# Antibody mutations against a BIG2 domain-containing protein

The site on this BIG2 domain-containing protein posed a mixed chemical problem. Much of it consisted of small residues such as glycine, alanine, serine and threonine, which offer little side-chain surface to grip. Among them lay an aspartate and a glutamate, whose charges are costly to remove from water.

Target sequence: MPNQKTWTGKVGDTKTFTISAVPADASDAATVVAATTATSSDGAIATVTKNENGGFDGTIAAEGSATFAFTSGEFTTSINVTGQPAS

Starting antibody Fv: VH: EVQLVESGAEVKKPGSSVKVSCKASGDVSRLLFISWVRQAPGQGLEWMGGILIIPGYTNYAQKFQGRVTITADESTSTAYMELSSLRSEDTAVYYCARLERLRTGGGRRVFALDVWGQGTTVTVSS VL: QSALTQPASVSGSLGQSVTISCTGSSSDGRNYDYFSWYQQHPGKAPNLMIYDTTRASGVSNRFSGSKSGNTASLTISGLQAEDEADYYCSSYLGGARIVFGGGTKLTVL

Here is the predicted structure of the unmutated complex.
């Protein structure tokens, strides 16, 4: 599960998301976290990529809305991303 | 203001590859999205794919999946389009263009190709 | 996948108005949200004229864009010789994907 449900930021902002297993007592928790992938509904608005620490780095590229979908096997969850004008 | 300058014309044999460059200059944002569009002689415009130079996000038209590779050099604000296994029907002018988020008069935000390179003619002949 | 349909050619006399249509269709029932228009003179790169219904910077107010359902229209009033060009509509499909119409050749008589 990502550590937040929404991200509102300015064009140019970056953010790192962490993923945790739910339930935490699952015997395969480390495997579920390691197998998690992420996609963006619109990479021209916001991108997401897996980093070296098992988390994900997001970038806001343009004004608008997009969704990051995180999937591990049958499990999926998402973050709603809103990009605002740079100040 | 941003300008896009493409590499020079290419003459290629069938089965080879071509790599076209597109350098952005002027007031270039780090969040530059370069799209590639080709036009065969006497034909219309055909979107091929594009790249957000930082962090290198790409998307390709299904027609070109497996033959096109779009890359970038962040330090020079340059995008590259490489098309492999060339055929005679790949003879075309290859344009790069900036995909930009523009504000409308009504306050909507829309994407359009607002700055275009001059085009690179690629001729594939035996 | 999705296609935008334009007439192959239109014509008009100097000083008249012409309208070029662009109709979207989609195998997935997709509704096209907005359309953009590009002008291309022979041997030149395309130039953005209209995005949604807004004129791009520097574009004459003789050019106007409108939309009804999945059909966009580009209207050029007060036709001048330099308006003779190819015109392309496009739509943004999300995910950085773009589709173009087949293009319309405008002849000024």
């Amino acid at each position: 599960m990502p550590n937040q449900k929404t991200w509102t930021g300015k064009v140019g902002d970056t953010k790192t998301f962490t993923i945790s297993a739910v339930p935490a007592d699952a015997s395969d928790a480390a495997t579920v976290v390691a197998a998690t992938t992420a996609t963006s509904s619109d990479g021209a608005i916001a991108t997401v990529t897996k980093n070296e620490n098992g988390g994900f780095d997001g970038t806001i590229a343009a004004e608008g809305s997009a969704t990051f979908a995180f999937t591990s096997g049958e499990f999926t969850t998402s973050i709603n991303v809103t990009g605002q004008p740079a100040s | 203001e941003v300008q896009l300058v493409e590499s020079g014309a290419e003459v290629k044999k069938p089965g080879s590859s071509v790599k076209v460059s597109c350098k952005a200059s002027g007031d270039v944002s780090r969040l530059l999205f370069i799209s590639w569009v080709r036009q065969a002689p006497g034909q219309g415009l055909e979107w091929m794919g594009g790249i957000l130079i930082i962090p290198g996000y790409t998307n390709y038209a299904q027609k070109f999946q497996g033959r096109v590779t779009i890359t970038a050099d962040e330090s020079t604000s340059t995008a590259y389009m490489e098309l492999s296994s060339l055929r005679s029907e790949d003879t075309a002018v290859y344009y790069c263009a900036r995909l930009e988020r523009l504000r409308t008069g009504g306050g909507r935000r829309v994407f359009a190709l607002d700055v275009w390179g001059q085009g690179t003619t690629v001729t594939v002949s035996s | 996948q999705s296609a935008l349909t334009q007439p192959a050619s239109v014509s008009g006399s100097l000083g008249q108005s012409v309208t070029i249509s662009c109709t979207g269709s989609s195998s997935d029932g997709r509704n096209y949200d907005y359309f953009s228009w590009y002008q291309q003179h022979p041997g030149k790169a395309p130039n953005l004229m209209i995005y949604d219904t807004t004129r791009a910077s520097g574009v004459s107010n003789r050019f106007s864009g409108s939309k009804s359902g999945n059909t966009a229209s580009l209207t050029i009033s007060g036709l001048q010789a330099e308006d003779e060009a190819d015109y392309y509509c496009s739509s943004y499909l999300g995910g950085a994907r773009i589709v173009f119409g087949g293009g319309t050749k405008l002849t000024v008589l």

Residues were numbered sequentially along each chain, not by an antibody scheme. All structures and binding changes were computed, and none was checked by experiment. Each trial was built on, and compared with, the best design so far, called the reference.

## Trial 1: heavy-chain L31F

Heavy-chain Leu31 in CDR-H1 rested against target Val11 and Ala61. In the calculations, L31F appeared to boost binding, and it entered the reference. Phenylalanine kept both contacts and reached target Gly12 and Thr59. Its broader surface probably outweighed the packing that other heavy-chain residues lost at target Ala61 and Ala62.

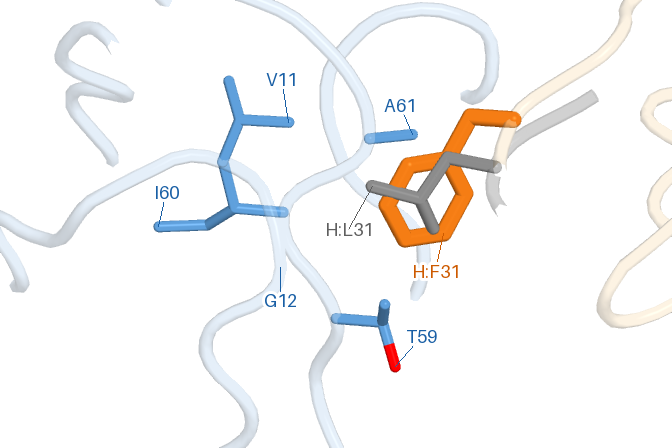
Heavy-chain L31F, with the old side chain gray, the new one orange, and target Val11, Gly12, Thr59, Ile60 and Ala61 blue. The close-ups each come from a single predicted structure, whose polar contacts are dashed; the text follows the consensus of the predictions, so the two can differ.

## Trial 2: heavy-chain F31I

Heavy-chain Phe31 spanned target Val11, Gly12, Thr59 and Ala61. Against the reference, F31I was predicted to give a poorer binder. Isoleucine held only Gly12 and Ala61, and heavy-chain Pro55 left target Thr47. Neighboring contacts with target Ala61 and Ala62 returned, but apparently did not make up for the ring's reach.

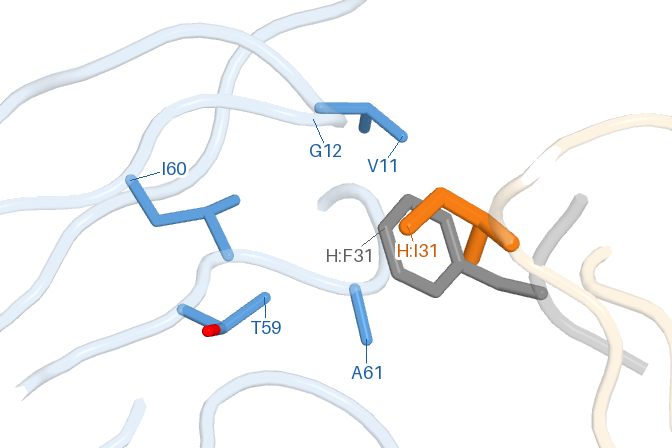
Heavy-chain F31I beside target Val11, Gly12, Thr59 and Ala61.

## Trial 3: heavy-chain F31I + R101V

The same mutation of heavy-chain Phe31 was paired with one at Arg101 in CDR-H3, which hydrogen-bonded to the backbone of target Glu63. When F31I + R101V was modeled, the complex was destabilized. Isoleucine missed target Thr59, while valine lost the hydrogen bond and only grazed target Ala62. Either loss could have contributed.

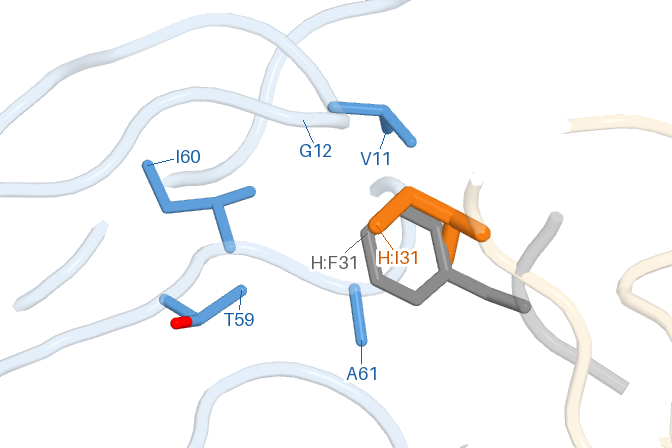
Heavy-chain F31I with target Val11, Gly12, Thr59 and Ala61.

## Trial 4: heavy-chain Y57D

Heavy-chain Tyr57 in CDR-H2 lay against target Gly43 and Thr47. In the prediction, Y57D appeared to compromise binding severely. No reliable pose emerged, so the cause was uncertain. Aspartate may have been a poor substitute for a flat ring over glycine, especially near an acidic target loop.

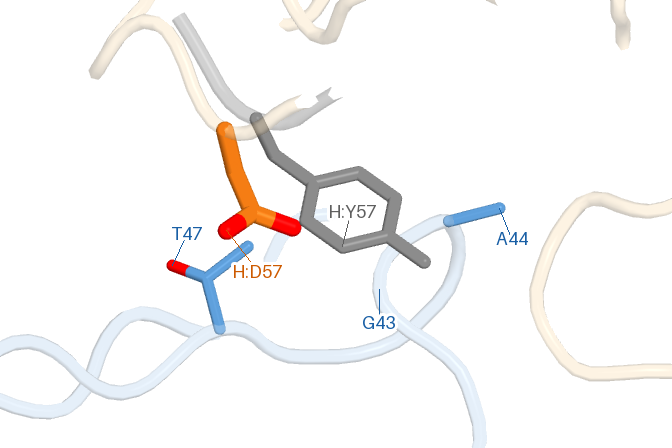
Heavy-chain Y57D near target Gly43, Ala44 and Thr47.

## Trial 5: light-chain G95D

Light-chain Gly95 in CDR-L3 made backbone hydrogen bonds to target Ser41 and Asp42. G95D was predicted to give a better binder and was carried forward. Aspartate packed against both residues, kept the bond to Asp42 and added one to the backbone of target Gly43. This fit seemingly outweighed the like charge of Asp42 close by.

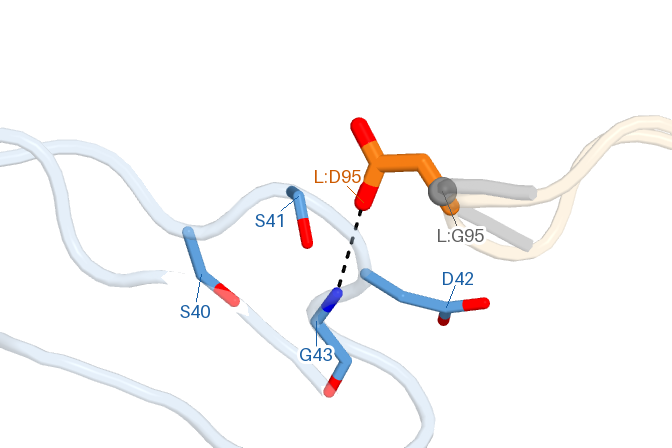
Light-chain G95D beside target Ser40, Ser41, Asp42 and Gly43.

## Trial 6: light-chain D95K

Light-chain Asp95 engaged target Ser41, Asp42 and Gly43, and this mutation reversed its charge. When D95K was modeled, the complex was strongly destabilized. Lysine lost the Gly43 hydrogen bond and the packing against Asp42, and formed no salt bridge. A short hydrogen-bond acceptor probably mattered more here than an opposite charge.

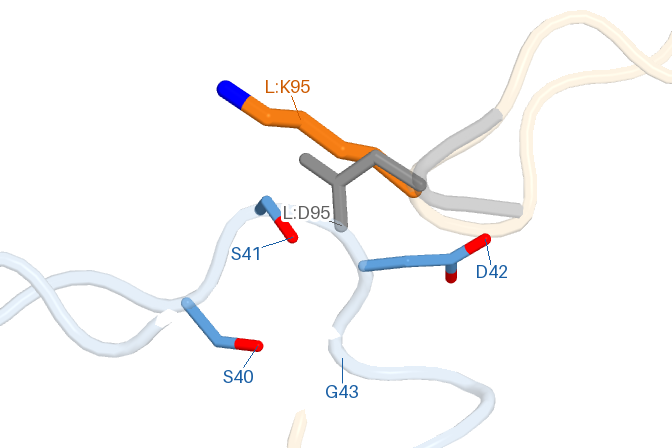
Light-chain D95K beside target Ser40, Ser41, Asp42 and Gly43.

## Trial 7: heavy-chain Y57N + light-chain G94K

Heavy-chain Tyr57 covered target Gly43 and Thr47, while light-chain Gly94 in CDR-L3 just brushed target Asp42. In the calculations, Y57N + G94K appeared to compromise binding greatly. The complex could not be placed with confidence. Loss of the ring would fit trial 4, although the lysine's effect was not isolated.

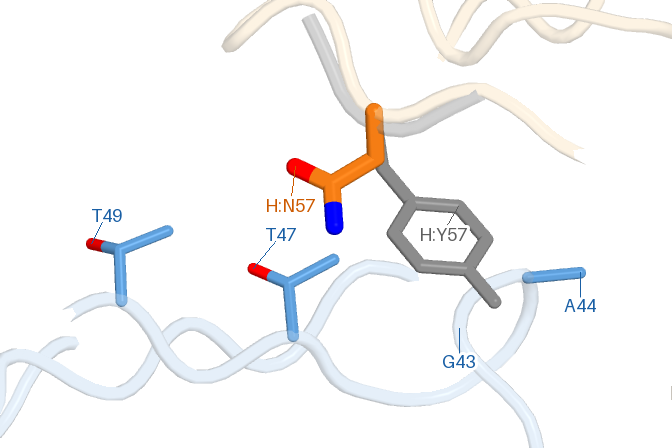
Heavy-chain Y57N laid onto the earlier design's pose, with target Gly43, Ala44, Thr47 and Thr49.

## Trial 8: light-chain Y34E

Light-chain Tyr34 in CDR-L1 had no persistent contact with the target. Y34E was predicted to leave binding about unchanged and was not kept. Glutamate made no lasting contact either, which probably explained the tolerance. A salt bridge from heavy-chain Arg103 to target Glu63, present in the starting design, reappeared without clear benefit.

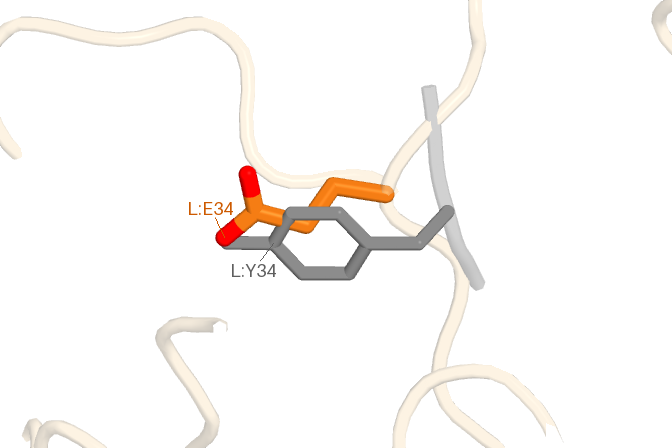
Light-chain Y34E, with no target residue close enough to draw.

## Trial 9: heavy-chain F31L + P55T

Heavy-chain Phe31 touched target Val11, Gly12, Thr59 and Ala61, and Pro55 in CDR-H2 touched target Thr47. When F31L + P55T was modeled, the complex was stabilized, and this variant became the reference. Leucine kept all the ring's partners except Thr59, which the new threonine took over. Heavy-chain Arg30 also gained a hydrogen bond to the backbone of target Gly12. Sharing out the patch may have made the ring unnecessary, but neither mutation was tried alone in this background.

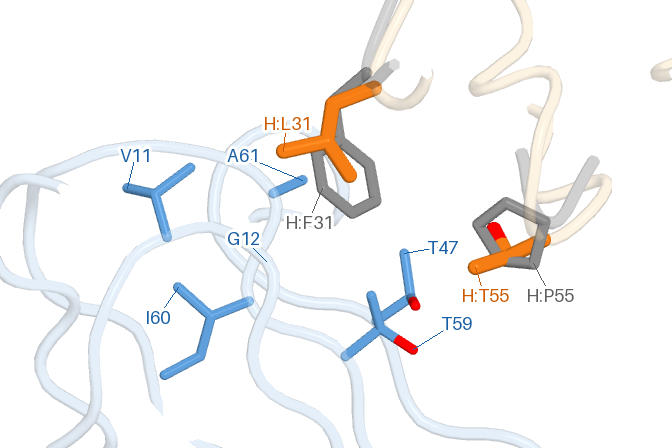
Heavy-chain F31L + P55T with target Val11, Gly12, Thr47, Thr59 and Ala61.

## Trial 10: heavy-chain R30G

Heavy-chain Arg30 in CDR-H1 hydrogen-bonded to the backbone of target Gly12. In the prediction, R30G appeared to weaken binding. Glycine made no stable contact, and heavy-chain Leu31 also lost touch with Gly12, suggesting that arginine had helped to seat the loop.

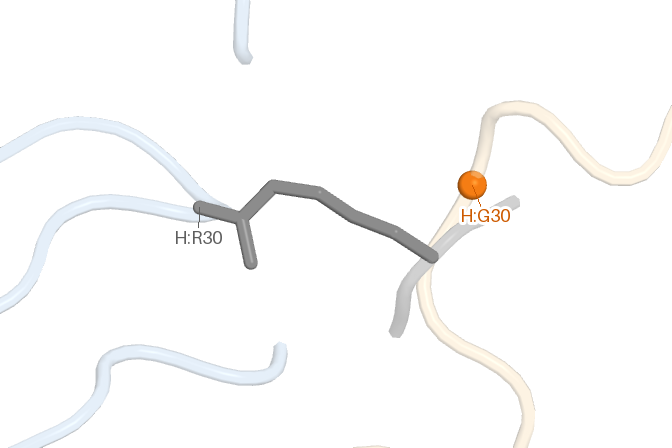
Heavy-chain R30G, with the old binder laid onto the new pose and no target residue close enough to draw.

## Trial 11: light-chain A96M

Light-chain Ala96 in CDR-L3 lightly touched target Asp42 and Ala44. Against the reference, A96M was predicted to give a much poorer binder. Methionine packed against Ala44, but heavy-chain contacts shifted: Leu31 left target Gly12, and Phe33 replaced Leu52 on target Ala61. The extra bulk may have nudged the whole interface out of position.

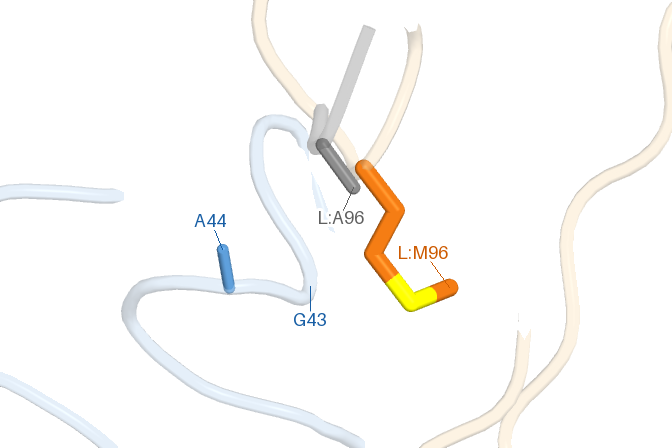
Light-chain A96M near target Gly43 and Ala44.

## Trial 12: heavy-chain R101I

Heavy-chain Arg101 lay on target Ala62 and hydrogen-bonded to the Glu63 backbone. When R101I was modeled, the complex was destabilized. Isoleucine packed against both residues but, like valine earlier, had no side-chain donor. Nonpolar contact apparently could not replace the hydrogen bond.

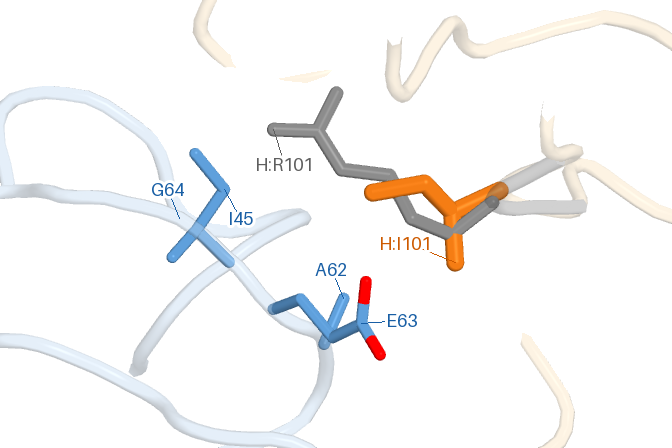
Heavy-chain R101I with target Ile45, Ala62, Glu63 and Gly64.

## Trial 13: heavy-chain R109Y

Heavy-chain Arg109 in CDR-H3 packed against target Glu63 and formed a salt bridge with it. In the calculations, R109Y appeared to compromise binding severely. There was no dependable pose to inspect, but loss of the charge pair was a plausible cause.

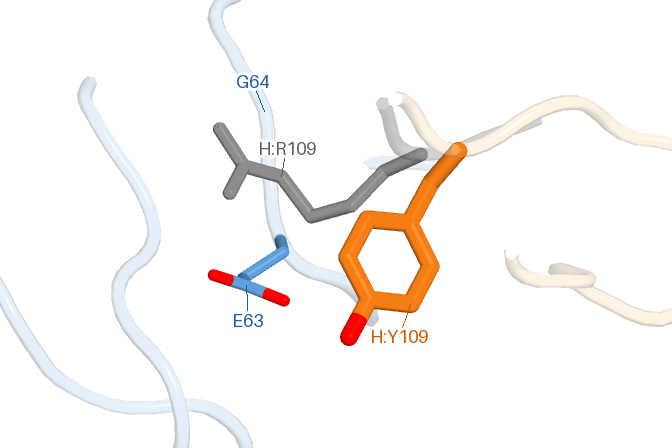
Heavy-chain R109Y near target Glu63 and Gly64.

## Trial 14: heavy-chain R103Y

Heavy-chain Arg103 in CDR-H3 supplied the other salt bridge to target Glu63. R103Y was predicted to leave a poorer binder. Tyrosine found no consistent partner, and heavy-chain Leu31 lost target Gly12. The penalty was milder than for R109Y, suggesting that this bridge played a supporting role.

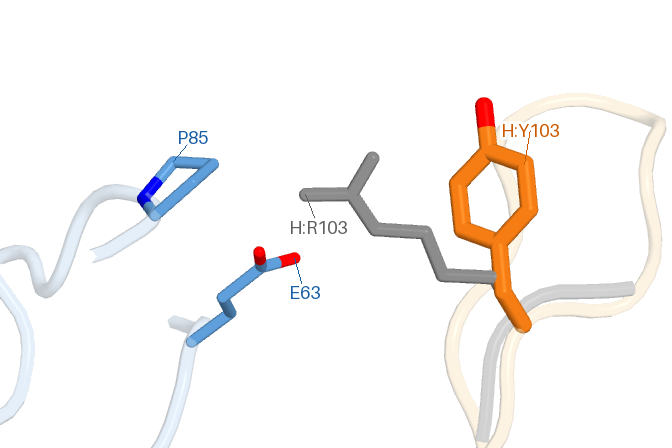
Heavy-chain R103Y near target Glu63 and Pro85.

## Trial 15: heavy-chain R109S + light-chain Y92H

Heavy-chain Arg109 paired with target Glu63, while light-chain Tyr92 in CDR-L3 packed against target Asp42 and hydrogen-bonded to it. When R109S + Y92H was modeled, the complex was greatly destabilized. No trustworthy pose resulted. The hold on both acidic residues may have suffered, though the two effects could not be separated.

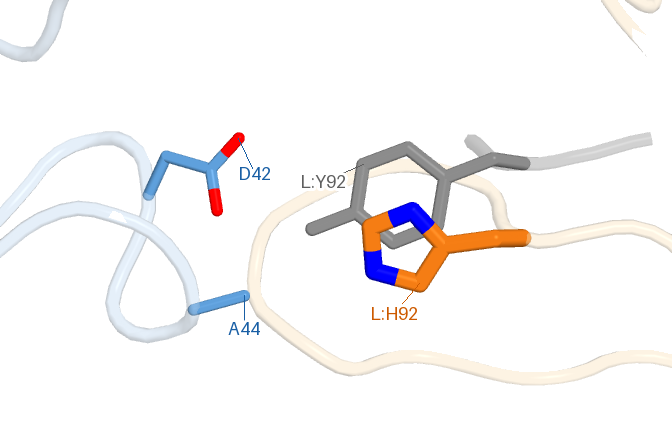
Light-chain Y92H beside target Asp42 and Ala44.

## Trial 16: heavy-chain F111M + light-chain D95K

Heavy-chain Phe111 in CDR-H3 covered target Ala44, Ile45 and Ala62, and light-chain Asp95 bonded to target Asp42 and Gly43. In the prediction, F111M + D95K appeared to weaken binding sharply. Methionine did not settle on the nonpolar patch, lysine lost the Gly43 bond, and heavy-chain Arg101 lost its bond to target Glu63. Because D95K alone had carried a large penalty, the cost of F111M remained unclear.

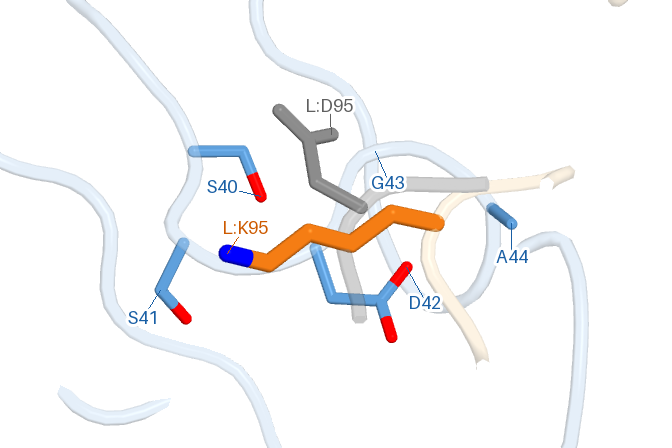
Light-chain D95K with target Ser41, Asp42, Gly43 and Ala44.

## Trial 17: light-chain Y92K

Light-chain Tyr92 met target Asp42 through packing and a hydrogen bond. Against the reference, Y92K was predicted to give a far poorer binder. Lysine formed a salt bridge with Asp42, but the ring's packing disappeared, as did the backbone bond from light-chain Asp95 to that residue. The charge pair probably could not repay the disturbed fit.

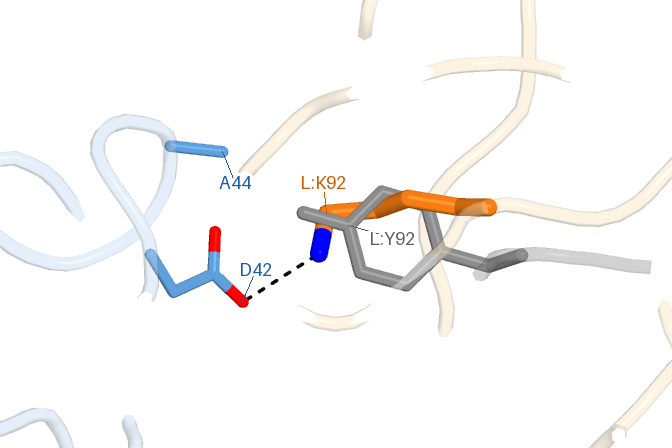
Light-chain Y92K beside target Asp42 and Ala44.

## The best design and what the predictions favored

The best design came from trial 9. It differed from the start by heavy-chain P55T + light-chain G95D, since heavy-chain position 31 had returned to leucine. It was predicted to bind far better than the start, with moderate confidence in the modeled interface.

Final sequence: VH: EVQLVESGAEVKKPGSSVKVSCKASGDVSRLLFISWVRQAPGQGLEWMGGILIITGYTNYAQKFQGRVTITADESTSTAYMELSSLRSEDTAVYYCARLERLRTGGGRRVFALDVWGQGTTVTVSS VL: QSALTQPASVSGSLGQSVTISCTGSSSDGRNYDYFSWYQQHPGKAPNLMIYDTTRASGVSNRFSGSKSGNTASLTISGLQAEDEADYYCSSYLGDARIVFGGGTKLTVL

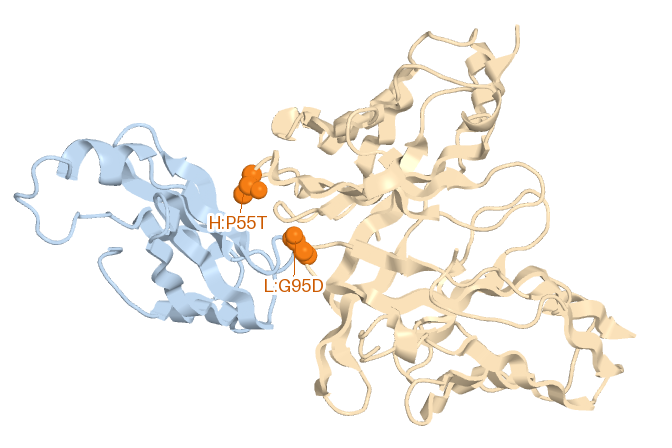
The final complex, with the target pale blue, the binder pale orange and side chains that differ from the start as orange spheres.

Around target Glu63, the predictions favored heavy-chain arginines: Arg109 above all, Arg103 as a second salt bridge, and Arg101 as a donor to the backbone. The loop around target Asp42 instead called for shape and hydrogen bonds, supplied by light-chain Tyr92, a short acceptor at Asp95 and a small residue at Ala96.

On the uncharged surface, the favored design placed heavy-chain Tyr57 over target Gly43 and Thr47, and heavy-chain Phe111, never mutated alone, over target Ala44, Ile45 and Ala62. Target Val11, Gly12, Thr59 and Ala61 were best covered by heavy-chain Leu31 and Thr55 together, with Arg30 bonding alongside.

The predictions argued against lysine at light-chain 92 or 95, added bulk at light-chain 96, small polar residues at heavy-chain 57, and uncharged replacements for the contacting arginines.